A lone arginine stood out at the edge of the site, on a strand beside a patch of cysteines, valines and prolines. It belonged to the target, NAD(P)H-quinone oxidoreductase subunit I, which was paired with a helical minibinder of 93 residues. Every structure and outcome described here was computed, not measured.

Target: MSIKGWITVDERFCKGCELCVHFCPQQALGLAWDRLTPKGYHPVRLVDPERCTGCEVCAVVCPEGAITVYRQAPVRARRAPSLA

Starting binder: LPPIESPEEYVAAHRRVRDRLLARMRAVADEPDAERRARAIMRETGREFLAAYDAYPDNNSNEEADRILRREQRGRHRELRRLMRRIFRRLPQ

Modelled complex:
């Protein structure tokens, strides 16, 4: 199924506190333990991108404001642009 | 929820969920079991955010909703941040 949402993480601000991981209702987040930011933190990432719905909980709880949430509108062909 | 038909309505619904979250976190922030209560509140809030999303039917104009929401997410909610740090003391400094 198509991904409904995704995030970007500003690694200048993410401190790996895991609040977003614990609170994601879809359990789609985890730390990237194989990476360190320049400040020495393991940043958050989508470990299961198919679970993300774009609900924005992670952005709201982030104390550093490091997360931006994007979403793809559900695709429905109500009236496709057509060029004959 | 009633169907959401515009980016502005979706942003308004999202703001209501966020404002309610803030009020609920304020109510529990100084309690002995604040962390446990905050976790429950956050799970309920996650369902409320998903409900707002489900009420927003697909439309080709949701790029504007995304733009507005990204600006809102970049805003730093100082009070909510302070409450989260107070409730969850293990946050890195």

Each variant was made by editing the working design, meaning the best binder up to that point.

## Position 58

The first variant had alanine in place of Asp58, a loop residue that grazed the target's Arg76. Predicted affinity was essentially unchanged, and the starting binder stayed. The alanine found no lasting partner, and a shift in pose cost the binder's tail contacts with target Lys15 and Cys17.

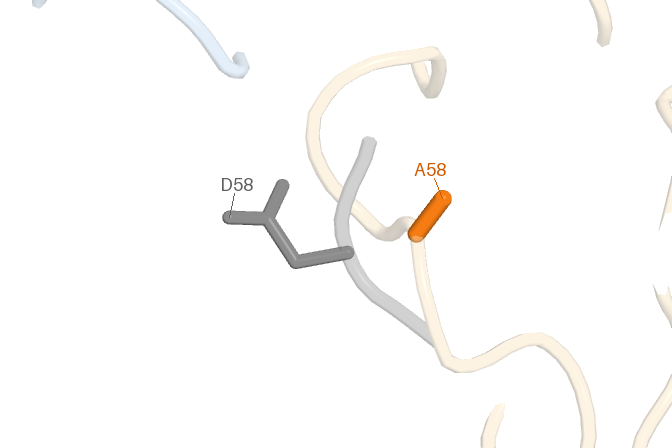
Alanine (orange) in place of Asp58 (gray), with no target residue (blue in other close-ups) near enough to draw. Throughout, dashed lines are the polar contacts of just the one model drawn; the text counts only contacts that most of the models share.

## Position 70

Glutamate went in place of Arg70, which lay against target Thr68 and Tyr70. The variant scored below the working design and could not be placed reliably on the target. The shorter, oppositely charged side chain probably suited that strand poorly.

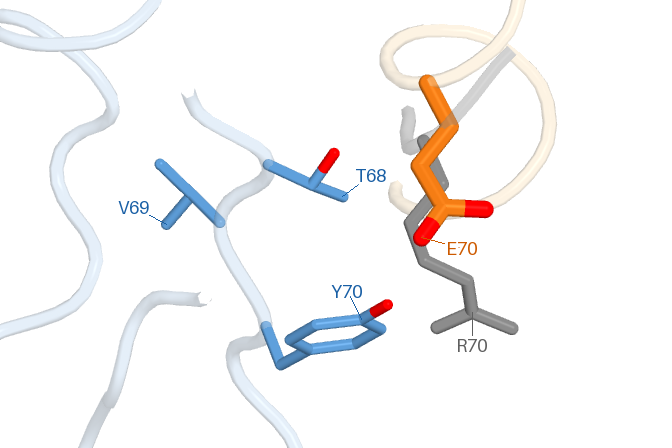
Glutamate in place of Arg70, with target Thr68, Val69 and Tyr70.

## Position 73

Next came phenylalanine in place of Gln73, which touched target Ala59 and hydrogen-bonded to the backbone of target Val69. Computed binding went down, and no dependable pose emerged. A phenyl ring cannot make that bond and may also have been too bulky.

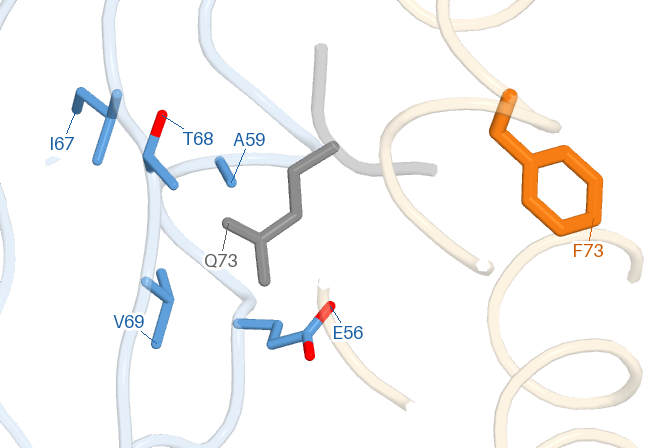
Phenylalanine in place of Gln73, overlaid on the earlier pose near target Ala59 and Val69.

## Position 22

Phenylalanine was put in place of Leu22, which had no lasting contact with the target. The modelled interaction got stronger, and the edit was kept. The ring made no steady contact either, while the pose shifted and binder Asp66 lost its salt bridge to target Arg71. The contacts did not explain the gain.

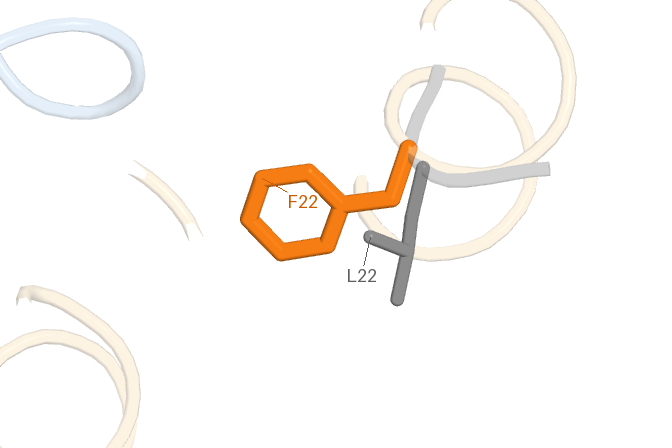
Phenylalanine in place of Leu22, with no target residue close enough to show.

## Positions 38 and 81

This variant had tyrosine in place of Ala38, which lacked a steady partner, and tryptophan in place of Arg81, which touched target Pro63 and paired with target Glu64. Predicted affinity decreased. The tyrosine reached the target's His22 backbone and Phe23, and the tryptophan its Leu19, but these contacts perhaps could not repay the lost salt bridge.

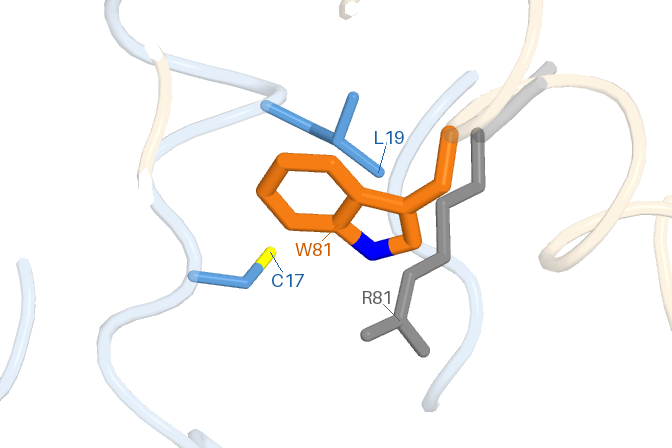
Tryptophan in place of Arg81, with target Cys17 and Leu19.

## Positions 18, 35 and 73

Three edits came together: glutamate in place of Arg18, leucine in place of Glu35 and methionine in place of Gln73. Glu35 had no regular partner; the other two touched target Val60, with Gln73 also bonding to its backbone. Computed binding went down sharply, leaving no trustworthy pose. Losing the glutamine's amide was one plausible cause.

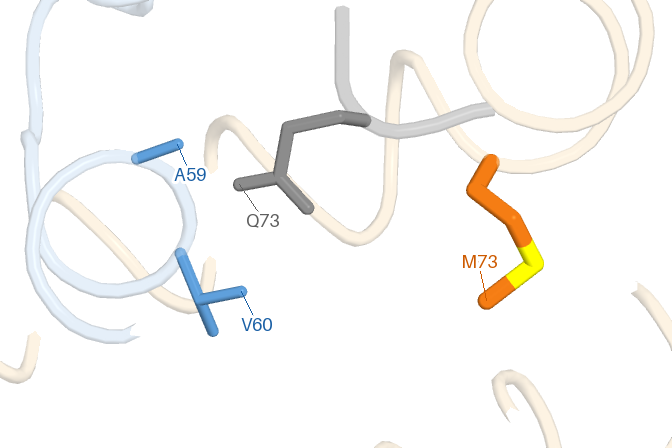
Methionine in place of Gln73, overlaid on the earlier pose beside target Ala59 and Val60.

## Position 66

Lysine went in place of Asp66, by now without a steady target contact. The variant scored above the working design and replaced it. The lysine lay along target Thr68 and Tyr70 and bonded to the Val69 backbone between them, while binder Arg70 and Arg74 gained hydrogen bonds. Its reach and donor group probably suited the exposed strand.

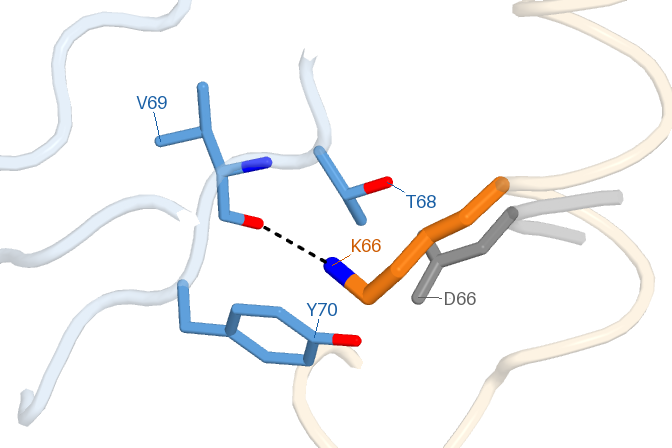
Lysine in place of Asp66, with target Thr68, Val69 and Tyr70.

## Position 66 again

Glutamate was then tried in place of Lys66, which held that stretch of strand. The modelled interaction got weaker, so lysine stayed. Glutamate only brushed target Thr68 and Val69. Like aspartate, it cannot donate a hydrogen bond to a backbone carbonyl, which may be why both acids trailed lysine.

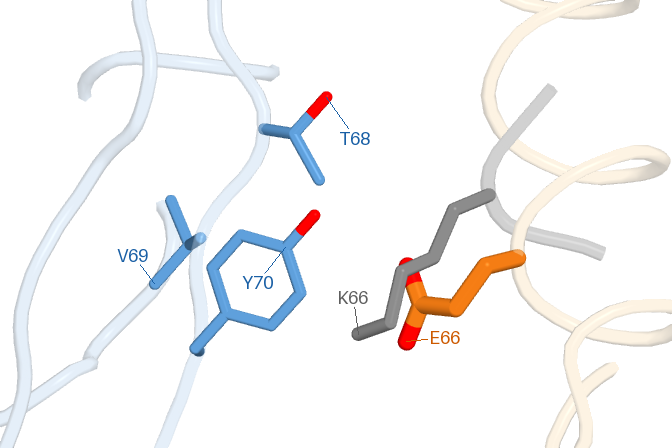
Glutamate in place of Lys66, with target Thr68, Val69 and Tyr70.

## Positions 17 and 59

Isoleucine in place of Val17 came with tyrosine in place of Asn59; neither old residue touched the target consistently. Predicted affinity increased greatly, and both edits were carried forward. The isoleucine still had no steady partner and the tyrosine just grazed target Glu56, too little to explain the gain or credit either edit.

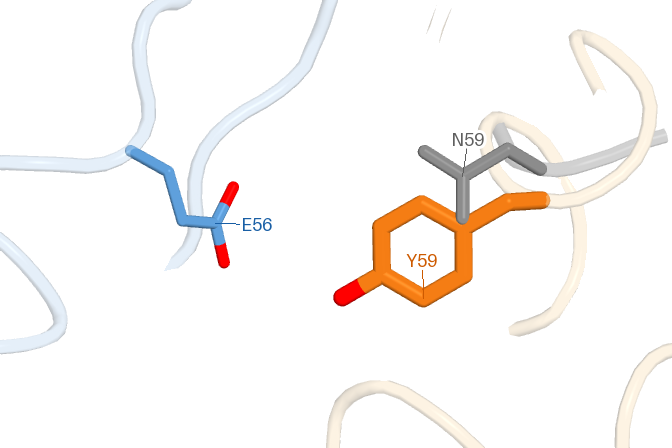
Tyrosine in place of Asn59, with target Glu56.

## Positions 42, 50 and 54

The second helix received glutamate in place of Met42, phenylalanine in place of Leu50 and asparagine in place of Asp54. On the target, the methionine had covered Phe23, Val57 and Val61, the leucine had met Thr53, Cys55 and Arg71, and the aspartate had paired with Arg71.

The variant scored far below the working design. The phenylalanine kept the leucine's partners, but the glutamate put a charge against a hydrophobic patch, and the asparagine reduced a salt bridge to a hydrogen bond. Either change could have been costly.

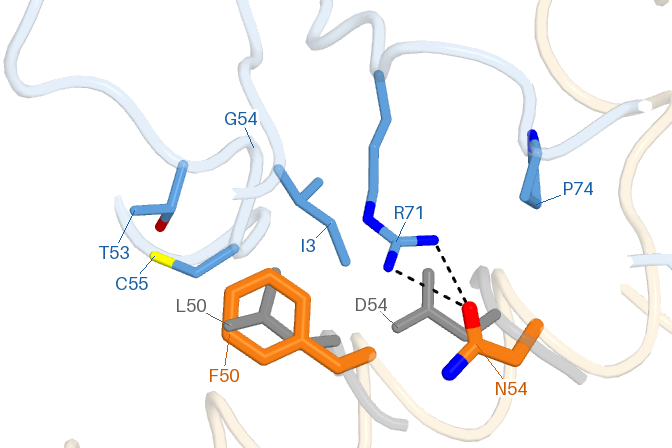
Phenylalanine in place of Leu50 and asparagine in place of Asp54, with target Thr53, Cys55 and Arg71.

## Positions 14 and 70

Leucine went in place of His14 and aspartate in place of Arg70, residues that hydrogen-bonded to target Glu56 and Thr68 respectively. The modelled interaction got much weaker. In a shifted pose, the leucine had no stable contact and the aspartate rested on target Gly65. Both lost bonds may have mattered, and an acid at position 70 had already fared poorly alone.

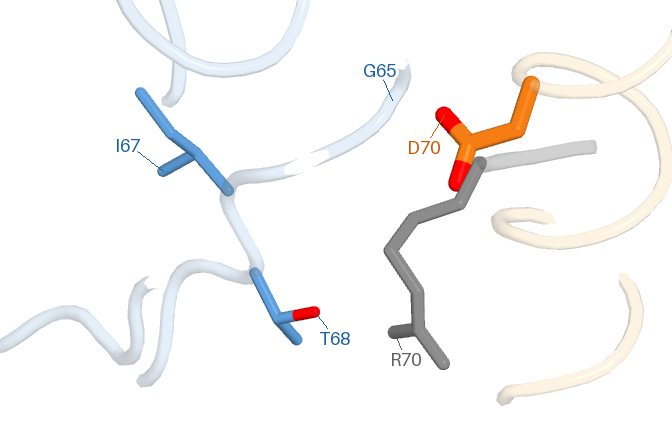
Aspartate in place of Arg70, with target Gly65, Ile67 and Thr68.

## Positions 50 and 80

Lysine stood in place of Leu50, which touched target Thr53, Cys55 and Arg71, and glutamate in place of Leu80, which touched target Pro63. Computed binding went down steeply, with no reliable pose to inspect. Charged groups were presumably expensive to bury where the leucines had sat.

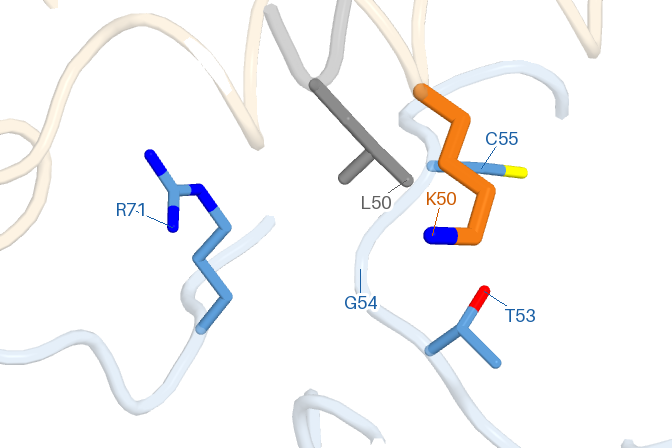
Lysine in place of Leu50, with target Thr53, Gly54, Cys55 and Arg71.

## Positions 53, 58 and 80

The edits were alanine in place of Tyr53, glutamate in place of Asp58 and isoleucine in place of Leu80. The tyrosine had touched target Arg71 and bonded to its backbone, the aspartate had no steady partner, and the leucine had met target Pro63.

Predicted affinity increased, and all three entered the working design. The alanine hardly reached the arginine, the glutamate stayed free and the isoleucine kept the proline. Binder Tyr59 now bonded to the target's Glu56 and Val69 backbone, so removing one ring may have let another settle, though no edit was tested alone.

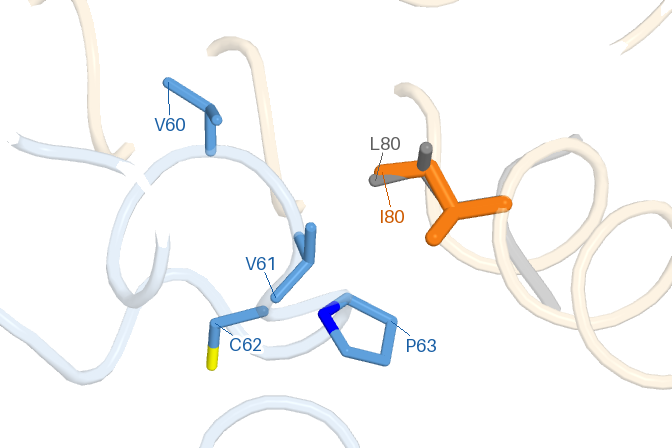
Isoleucine in place of Leu80, with target Val60, Val61, Cys62 and Pro63.

## Position 73 again

Histidine was tried in place of Gln73, which now bonded to the backbone of target Val60 and Cys62. This scored below the working design. Histidine still touched the valine but made neither bond, suggesting that its rigid ring could not match the reach of glutamine's amide.

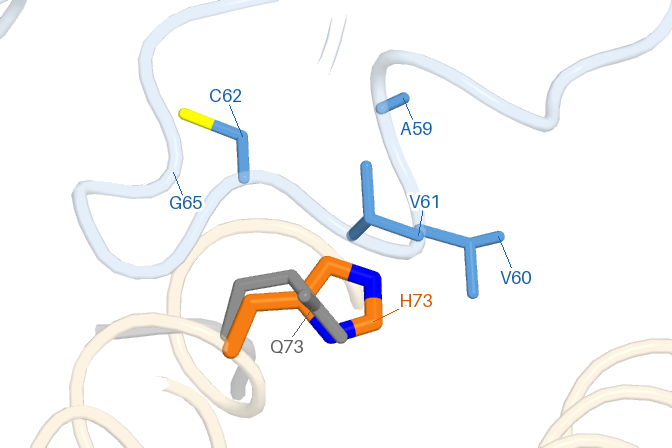
Histidine in place of Gln73, with target Val60, Cys62 and Gly65.

## Positions 49 and 60

Valine went in place of Phe49, which covered target Glu56 and Val60, and glycine in place of Asn60, which held the target's Tyr70 and Arg71 backbone. Predicted affinity decreased markedly. The valine met target Cys55 and Glu56 but missed Val60, the glycine only skimmed target Glu56, and binder Tyr59 let go of target Val69. Thinner packing and a looser loop may both have contributed.

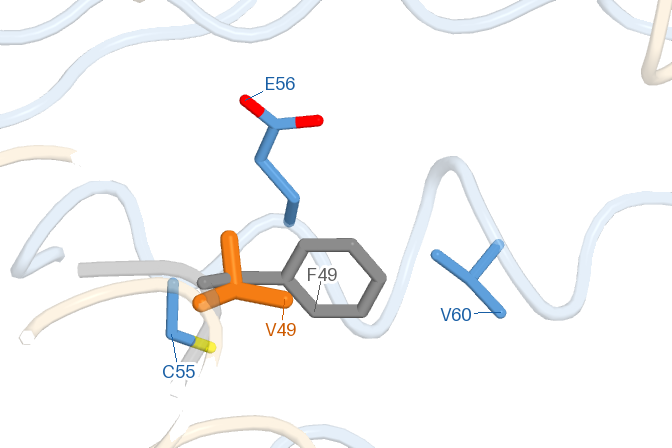
Valine in place of Phe49, with target Cys55, Glu56 and Val60.

## Position 21

Aspartate was put in place of Leu21, which lightly touched target Val60. Computed binding held about level, and the edit was not kept. The aspartate made the same glancing contact, so the position was probably too peripheral for a charge to matter much.

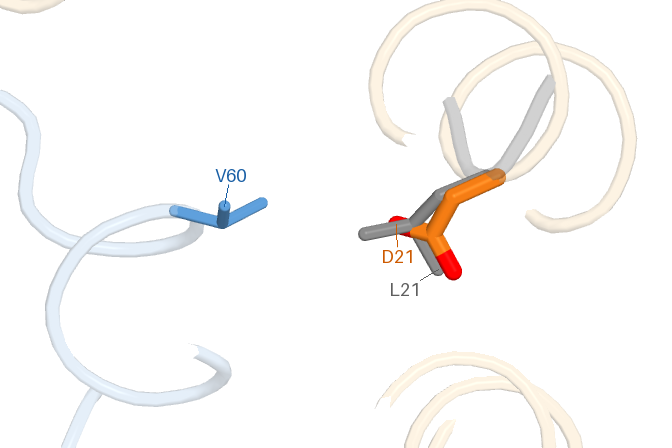
Aspartate in place of Leu21, with target Val60.

## Positions 21, 50 and 60

This variant combined tyrosine in place of Leu21, alanine in place of Leu50 and isoleucine in place of Asn60. On the target, the first leucine had grazed Val60, the second had covered Thr53 through Cys55 and Arg71, and the asparagine had held Tyr70 and Arg71.

The modelled interaction got far weaker. The tyrosine settled on target Val60, but the alanine kept only target Arg71, the isoleucine had no lasting contact, and binder Tyr59 lost both hydrogen bonds. Again, Asn60 seemed to have been supporting its neighbour.

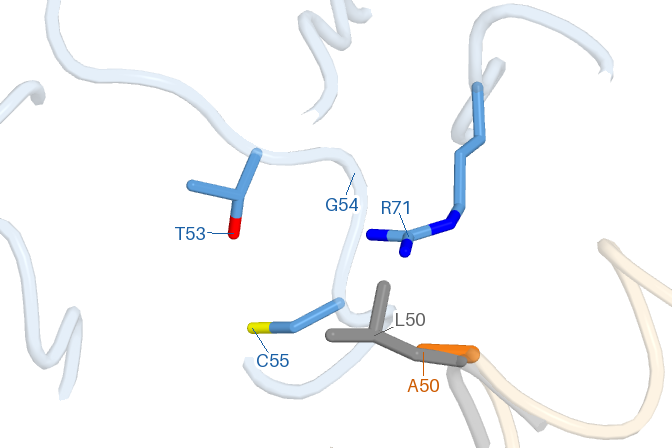
Alanine in place of Leu50, with target Thr53, Gly54, Cys55 and Arg71.

## Positions 60, 80 and 84

Glycine in place of Asn60 returned, with leucine in place of Ile80 and glutamate in place of Met84. The old residues' target partners were, in turn, Tyr70 and Arg71; Pro63; and Leu19, Phe23 and Val61.

Computed binding went down. The leucine added target Val61, but the glycine scarcely met target Tyr70 and the glutamate retained only target Leu19. The lost loop bond and a charge on the hydrophobic patch were both likely causes.

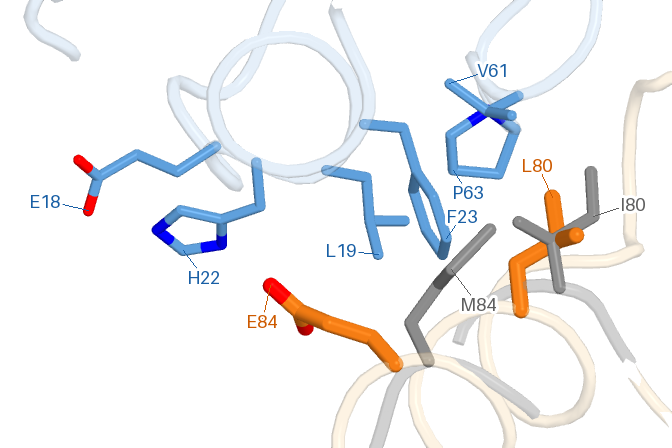
Glutamate in place of Met84 and leucine in place of Ile80, with target Leu19, Phe23, Val61 and Pro63.

## Positions 74 and 80

Tyrosine went in place of Arg74, which touched the target's Phe13 and Glu64 and bonded to its Gly65 backbone, and phenylalanine in place of Ile80, which sat on target Pro63. The variant scored far below the working design. The tyrosine kept only target Glu64, the phenylalanine moved to target Leu19 and Val61, and binder His77 and Arg81 each lost a contact. The rings may have disturbed this helix's fit against the target loop.

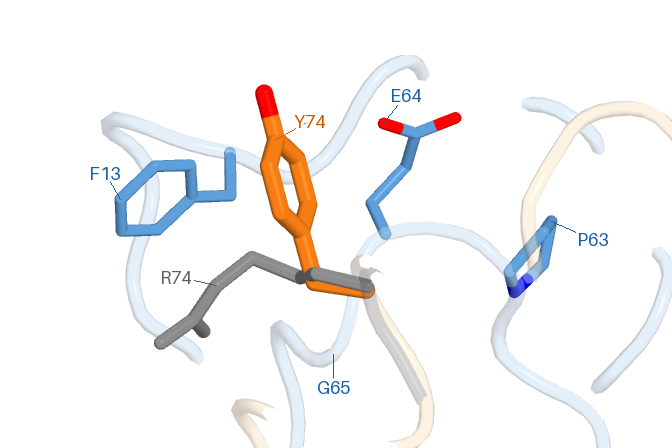
Tyrosine in place of Arg74, with target Phe13, Pro63, Glu64 and Gly65.

## What the predictions favored

The best design was the variant edited at positions 53, 58 and 80, which scored far above the start and had a confidently predicted interface. It carried the new residues Ile17, Phe22, Ala53, Glu58, Tyr59, Lys66 and Ile80.

Final binder: LPPIESPEEYVAAHRRIRDRLFARMRAVADEPDAERRARAIMRETGREFLAAADAYPEYNSNEEAKRILRREQRGRHREIRRLMRRIFRRLPQ

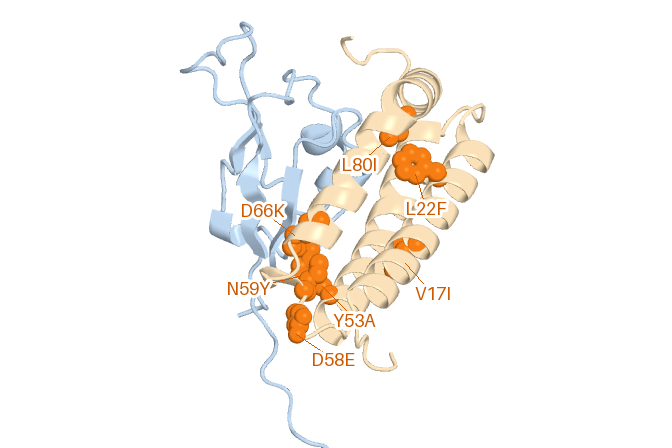
The final complex, with the target pale blue, the binder pale orange and side chains that differ from the start as orange spheres.

The predictions favored substantial nonpolar side chains over the target's hydrophobic surface: binder Met42 and Met84 on target Phe23 and Val61, Phe49 on target Val60, Leu50 beside target Cys55, and Ile80 on target Pro63.

Around these, they favored hydrogen bonds to exposed target backbone. Binder Tyr59, Asn60 and Lys66 held the strand at target Val69 and Arg71, while binder Gln73 and Arg74 held target Val60, Cys62 and Gly65. Binder Arg70 bonded to target Thr68, and binder Asp54 and Arg81 formed salt bridges with target Arg71 and Glu64.

The clearest things to avoid, from single edits, were acids at binder positions 66 and 70 and rings at 73. Combined edits argued less directly against charges at 42, 50, 80 and 84, smaller residues at 49 and 50, aromatics at 74, 80 and 81, and giving up the asparagine at 60.